The target was an HTH dtxR-type domain-containing protein with the sequence: MNNNSTTESSENYLETILMLSKRLPVVRSVDIANELDFKKSSVSIAMKNLREKDYITVTDAGFIYLTDAGRRIAEMIYERHEFLSAWLVSLGVDEETATEDACKIEHVISKDSFEAIKNFVRNS

The starting nanobody had the sequence: QLQLVESGGGLVQAGGSMRLSCAASGSLADYRMGWHRQAPGKQRELVAAIRDDNTLYDDSVKGRFTISRDNTKNTVYLQMNSLKVEDTAVYYCARYDAEPYGREYWGQGTQVTVSS

Computed backbone of the complex, before any changes:
């Protein structure tokens, strides 16, 4: 039995909002639910939580935008995803596996560890 | 002051087609644009949106409706094919400004009525 309070939930939603905003003209809760294959009710609760934390705003039309604070978190996770995925491919991991593993690592790795890896790779 | 003027609505039989137009008094080039509709007794809902070449369609209209824009005419279109009675609504054009977040500008609407 799981609850919906996993430590990665907010980061996953914020990253998803950022990624959808790059390819959709507007982002709605239903777009997030479809992207993640989550129940609409679960996404609605999560959006309320993110709005209360001031990570997103929601317009009268139901459009979701990242605040500066939410964008910083989303961009951090997105950077980790892109860097880790590309790094794993450069090490010889196939693209599908590299993407899957980057998705797992990006939420659990500490900032210090990620920066250390990034600096090592850039200086190599 | 921005003005959005919808046109092209009217009566059409189910299975038919109709094209709506939204003419703007100013440039639309860098803006998000969309069509919404409001059926009697229901809330206004998004039908389609466009930004540059990116589009979004509500699931109820995917494959039947197409949003497009004409860069030279400051005009956004909604091509509606295979119309159903449940598409009957007042259709509104909107512009969504990114600054400040959440500001929406609306036209007056055009009635679309689909008869069986």
């Amino acid at each position: 039995m799981n609850n919906n309070s996993t430590t990665e939930s907010s980061e996953n939603y914020l990253e998803t909002i950022l990624m959808l905003s790059k390819r959709l003209p507007v982002v709605r809760s239903v777009d997030i639910a479809n992207e993640l294959d989550f129940k609409k009710s679960s996404v609605s609760i999560a959006m309320k939580n993110l709005r209360e934390k001031d990570y997103i705003t929601v317009t009268d039309a139901g459009f979701i935008y990242l605040t500066d604070a939410g964008r910083r978190i989303a961009e951090m996770i997105y950077e980790r995803h892109e860097f880790l995925s590309a790094w794993l491919v450069s090490l010889g991991v196939d693209e599908e596996t590299a993407t899957e593993d980057a998705c797992k690592i990006e939420h659990v790795i500490s900032k210090d560890s990620f920066e250390a890896i990034k600096n090592f790779v850039r200086n190599s | 002051q921005l003005q959005l003027v919808e046109s092209g609505g009217g009566l059409v039989q189910a299975g038919g087609s109709m094209r709506l137009s939204c003419a703007a008094s100013g440039s639309l080039a860098d803006y998000r644009m969309g069509w919404h509709r409001q059926a009697p007794g229901k809330q206004r809902e998004l039908v389609a949106a466009i930004r540059d070449d990116n589009t979004l369609y509500d699931d109820s209209v995917k494959g039947r409706f197409t949003i497009s824009r004409d860069n030279t005419k400051n005009t956004v279109y909604l091509q509606m094919n295979s119309l159903k009675v449940e598409d009957t609504a007042v259709y509104y054009c909107a512009r969504y400004d990114a600054e400040p977040y959440g500001r929406e500008y609306w036209g007056q609407g055009t009635q679309v009525t689909v008869s069986s």

All structures and effects described here were computed by a predictive model, and none was confirmed by experiment.

The first design introduced L56H into the binder's CDR2 and came out far behind the starting sequence in the prediction. Leucine had rested against target P25, whereas histidine yielded no reliable model of the complex. A more polar side chain may have been a poor partner for the nonpolar proline ring.

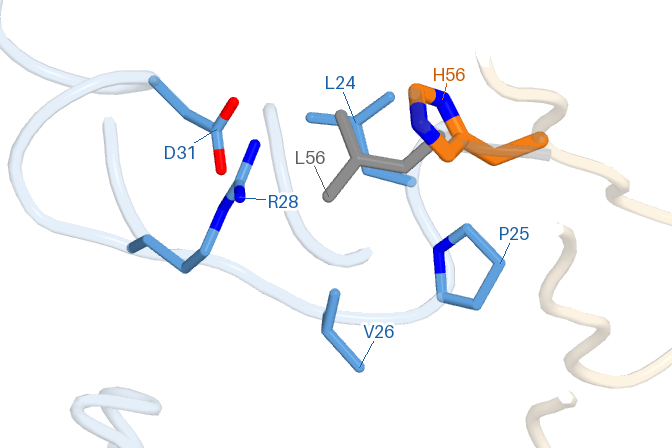
L56H, with the old side chain in gray, the new one in orange, and target L24, P25, V26, R28 and D31 in blue. Throughout, dashed lines are the polar contacts of just the one model drawn; the text follows the consensus of the predictions, so the two can differ.

With L56Y at the same position, predicted binding was reduced. The binder again could not be placed with confidence, so it could only be inferred that an aromatic ring suited target P25 less well than leucine.

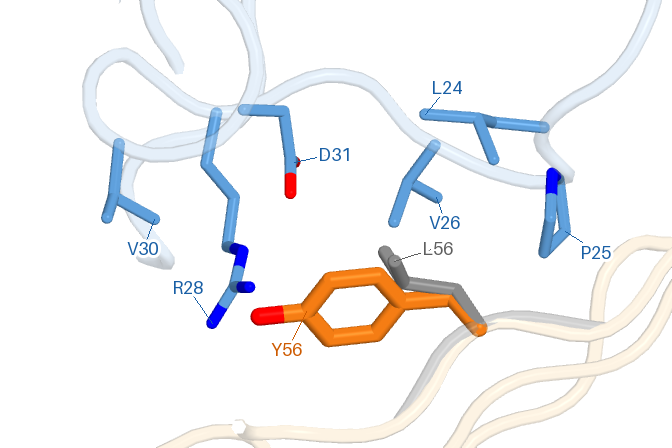
L56Y laid onto the parent's pose, near target P25, R28, V30 and D31.

The CDR2 change N54L had a positive predicted effect and was carried forward into the parent sequence, the best design so far. Asparagine had contacted only target R23, while leucine reached both R23 and L24. It probably offered a better hydrophobic match to the target's leucine and the aliphatic stem of its arginine.

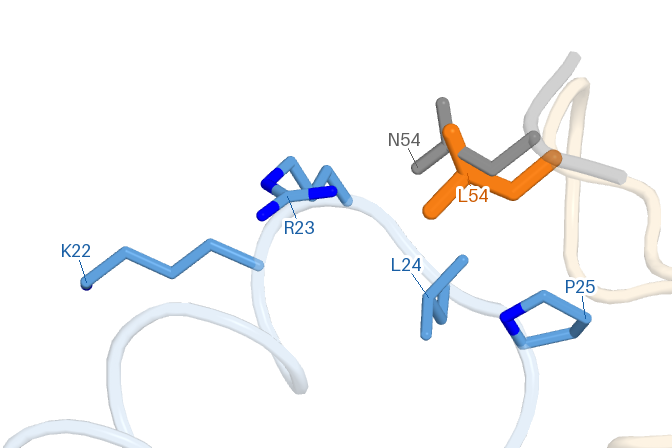
N54L beside target K22, R23, L24 and P25.

G102P, in CDR3, came out ahead in the prediction and joined N54L in the parent sequence. Glycine had made no consistent contact, but proline lay against target Y65, as binder A98 now also did. Binder P100 lost its contact with target T67, and binder Y101 lost its hydrogen bond to target D54 and its packing against T57. Proline restricts the backbone and pairs well with aromatic rings, so it may have settled the loop around Y65.

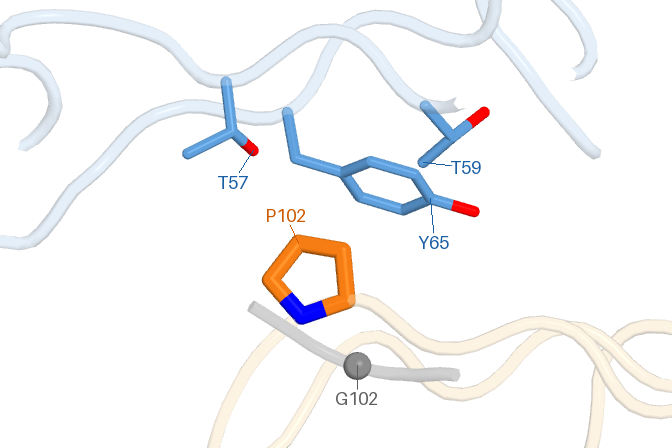
G102P with target T57, T59 and Y65.

Predicted binding was reduced by L54R in CDR2. Arginine kept the contact with target R23 and hydrogen-bonded to the backbone of S21 and K22, but no longer touched L24. Binder R51 also lost its bonds to the backbone of target S21 and L24, suggesting that the arginines competed for one stretch of chain.

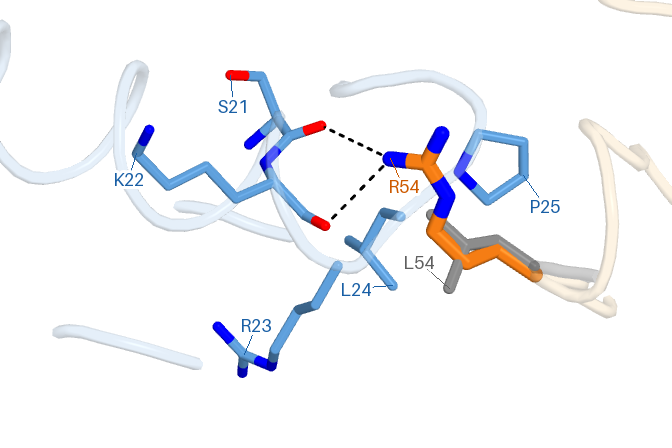
L54R alongside target residues S21 to P25.

The predicted effect of A49L, also in CDR2, was strongly negative. Alanine had touched only target P25, whereas leucine extended to V26 and F63, and binder Y96 lost its contact with V26. Although binder R51 and L54 gained interactions with target P25, the added bulk appeared to intrude on space used by Y96.

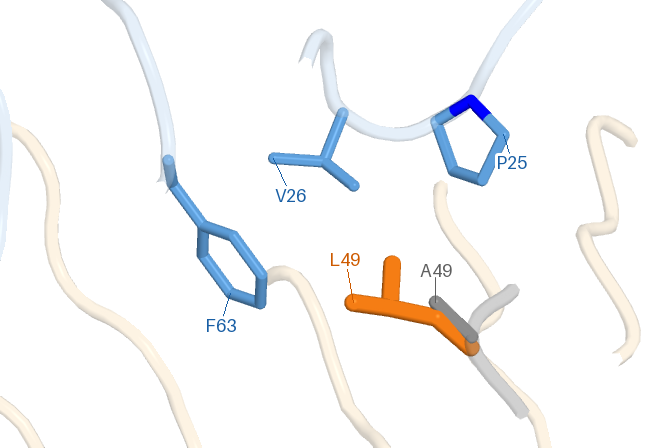
A49L facing target P25, V26 and F63.

A49M came out behind the parent sequence in the prediction. Methionine likewise reached target V26 and F63, and binder Y96 again parted from V26. Binder L46 and E104 also lost interactions with target R28 and the A61 backbone, respectively. Both replacements pointed to a site with little room beyond alanine.

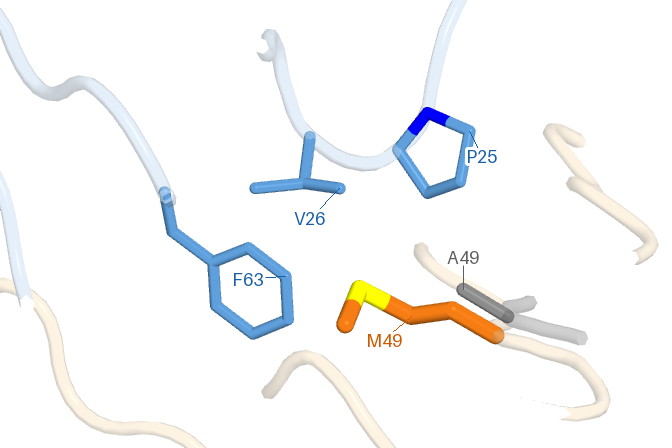
A49M facing target P25, V26 and F63.

L54M left predicted binding essentially unchanged, and leucine was retained. Methionine covered the same target residues, R23 and L24, although binder R51 lost its bond to the L24 backbone. Another hydrophobic side chain of similar size thus seemed able to serve here.

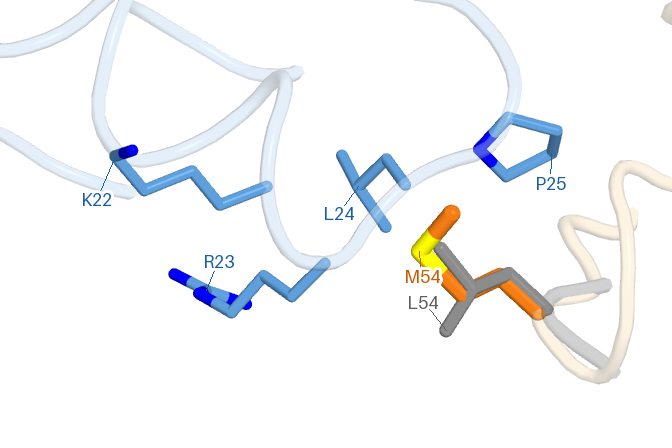
L54M beside target residues K22 to P25.

For L56E in CDR2, the predicted effect was negative. Glutamate kept the contact with target P25, added L24 and formed a salt bridge with R28, but it also lay near the negatively charged target D31. That repulsion, together with the lost contact between binder L54 and target L24, may have outweighed the new ion pair.

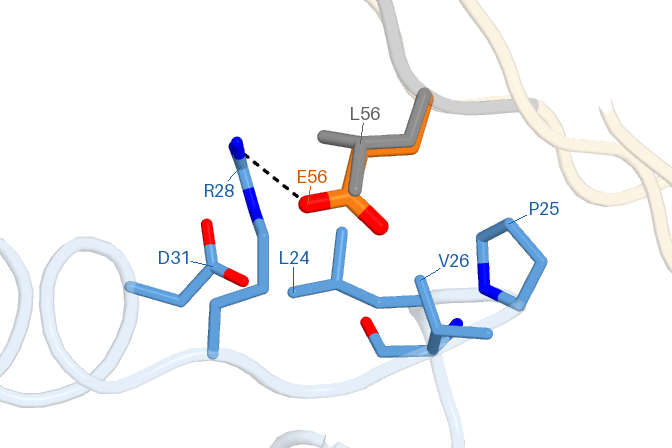
L56E among target L24, P25, R28 and D31.

The design carrying E104I in CDR3 fell far behind in the prediction. Glutamate had lain against target T59 and A61, hydrogen-bonding to T59 and to the A61 backbone. An isoleucine side chain can form no such bonds, which may explain why no dependable binding arrangement emerged.

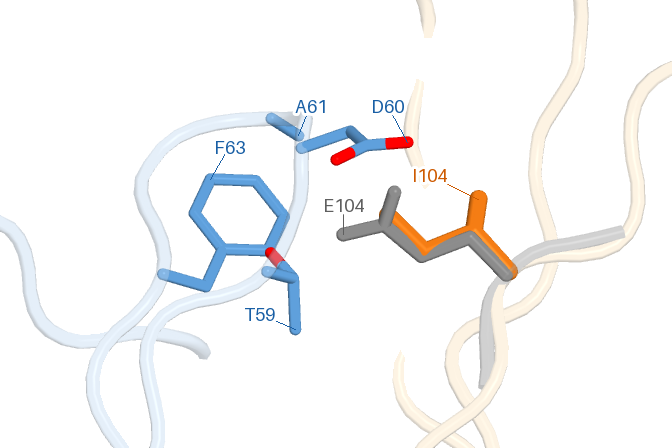
E104I laid onto the parent's pose, near target T59, D60, A61 and F63.

In CDR1, R32W greatly reduced predicted binding. Arginine had hydrogen-bonded to the backbone of target P25 and leaned against Y65. With tryptophan the binder's placement was uncertain, possibly because the broad, rigid ring could not be accommodated.

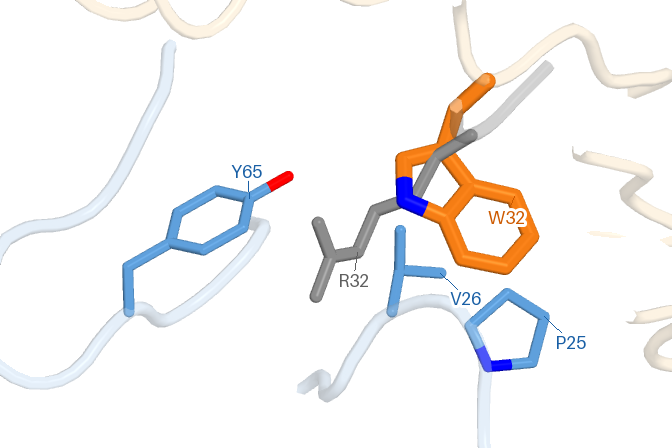
R32W with target P25, V26 and Y65.

L54N, which restored the starting residue, had a negative predicted effect. Asparagine touched target R23 and bonded to the K22 backbone but gave up L24, while binder R51 and E104 lost their hydrogen bonds to the target backbone. As with arginine, a new polar bond apparently did not compensate for the losses.

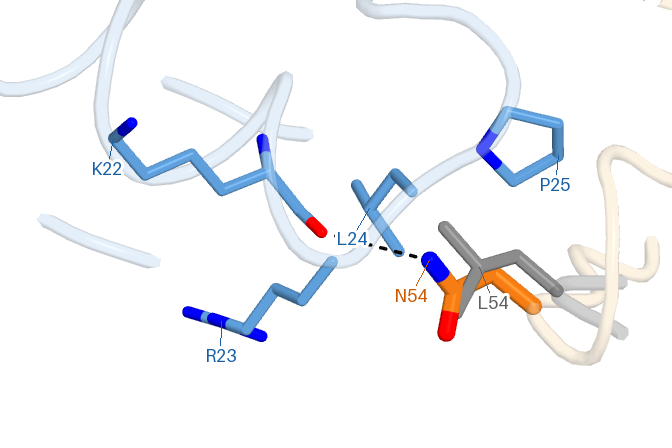
L54N beside target residues K22 to P25.

The CDR2 change R51I came out behind in the prediction. Isoleucine still met target P25 but could not reproduce arginine's hydrogen bonds to the backbone of S21 and L24, and binder L54 lost contact with target L24. Nonpolar contact alone therefore seemed insufficient at position 51.

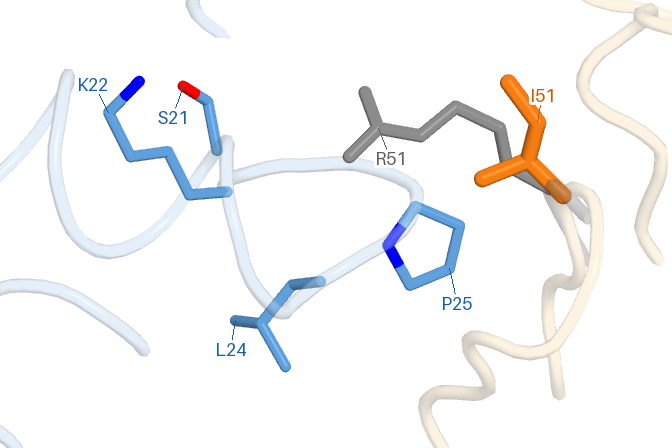
R51I near target S21, K22, L24 and P25.

With R32V in CDR1, predicted binding was reduced. Valine only grazed target P25 and V26, giving up arginine's backbone bond and its contact with target Y65. Binder R51 gained a bond to the P25 backbone, but binder Y96 separated from target V26, a loss also seen with the larger residues at position 49.

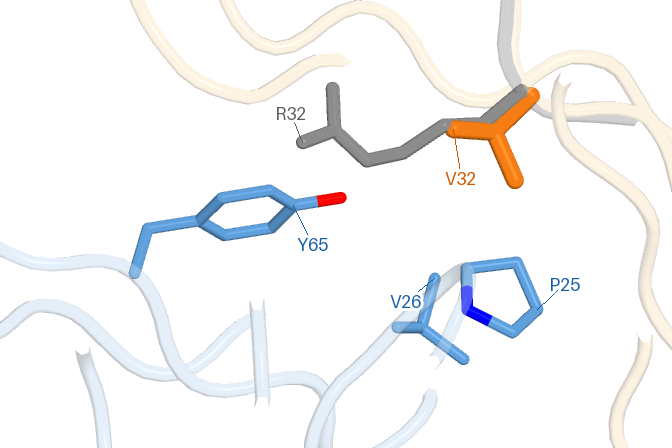
R32V with target P25, V26 and Y65.

L54E placed the design behind the parent sequence in the prediction. Glutamate contacted target R23 but not L24. Elsewhere, binder D58 gained a salt bridge with target R28, while binder E104 lost its bond to the backbone of target A61. The result again suggested that position 54 was best occupied by a nonpolar side chain reaching L24.

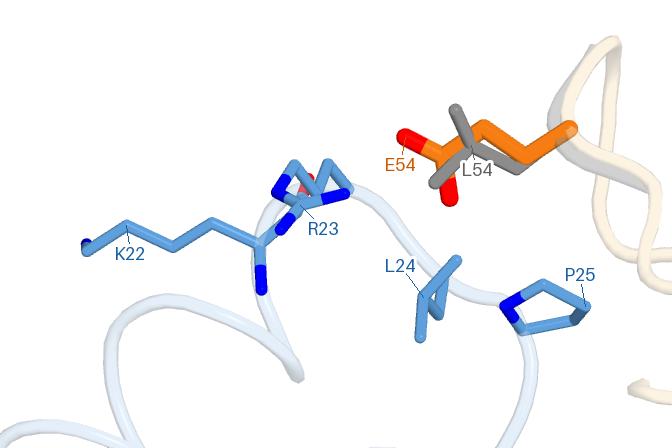
L54E beside target residues K22 to P25.

R32A improved predicted binding and was added to the parent sequence. Like valine, alanine made only glancing contact with target P25 and V26, and binder R51 took over the bond to the P25 backbone. This time binder Y96 stayed against target V26, although binder E104 lost its bond to the backbone of target A61. The smaller residue may have let R51 engage without disturbing Y96, but the contacts did not fully explain the gain.

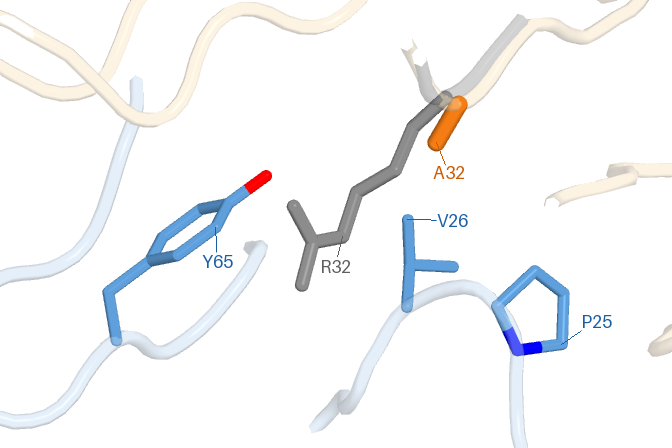
R32A with target P25, V26 and Y65.

The predicted effect of L54I was about neutral, and the change was not kept. Leucine in this parent touched target R23, L24 and P25, while isoleucine touched only R23 and L24. Hydrophobic contact with that pair appeared to be enough.

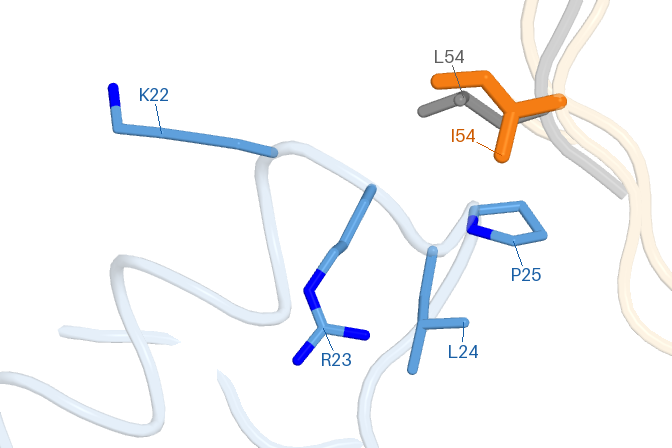
L54I beside target residues K22 to P25.

The best design overall combined R32A, N54L and G102P. It came out far ahead of the starting nanobody in the prediction, and its interface was modelled with confidence.

Its sequence was: QLQLVESGGGLVQAGGSMRLSCAASGSLADYAMGWHRQAPGKQRELVAAIRDDLTLYDDSVKGRFTISRDNTKNTVYLQMNSLKVEDTAVYYCARYDAEPYPREYWGQGTQVTVSS

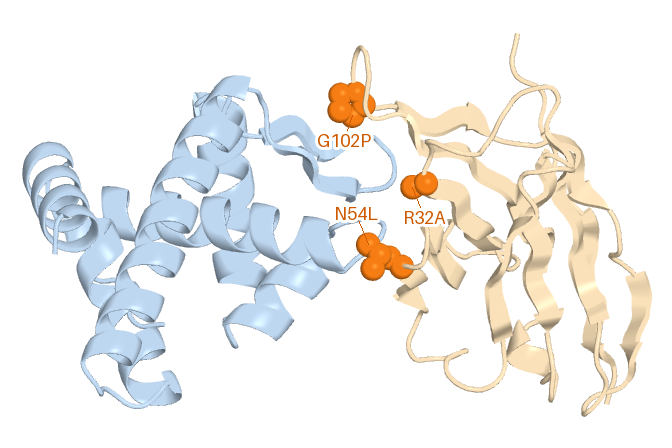
The final complex, with the target in pale blue, the binder in pale orange, and the side chains that differ from the start as orange spheres.

Taken together, the predictions favored a binder that gathered CDR2 around target P25. This called for a small alanine at position 49, leucine at 56, an arginine at 51 bonding to the backbone of target S21, L24 and P25, and leucine, methionine or isoleucine at 54 against target R23 and L24. In CDR3, they favored proline at 102, which met target Y65 together with binder A98, and a hydrogen-bonding glutamate at 104 beside target T59. Binder Y96 and framework L46 both lay against target F63, though neither was varied. At position 32, alanine was preferred to arginine, valine and tryptophan.

The predictions disfavored added bulk at binder position 49, aromatic or acidic residues at 56, polar or charged residues at 54, and isoleucine in place of R51 or E104. New hydrogen bonds or salt bridges did not improve predicted binding where they came with the loss of existing packing against target L24 or V26.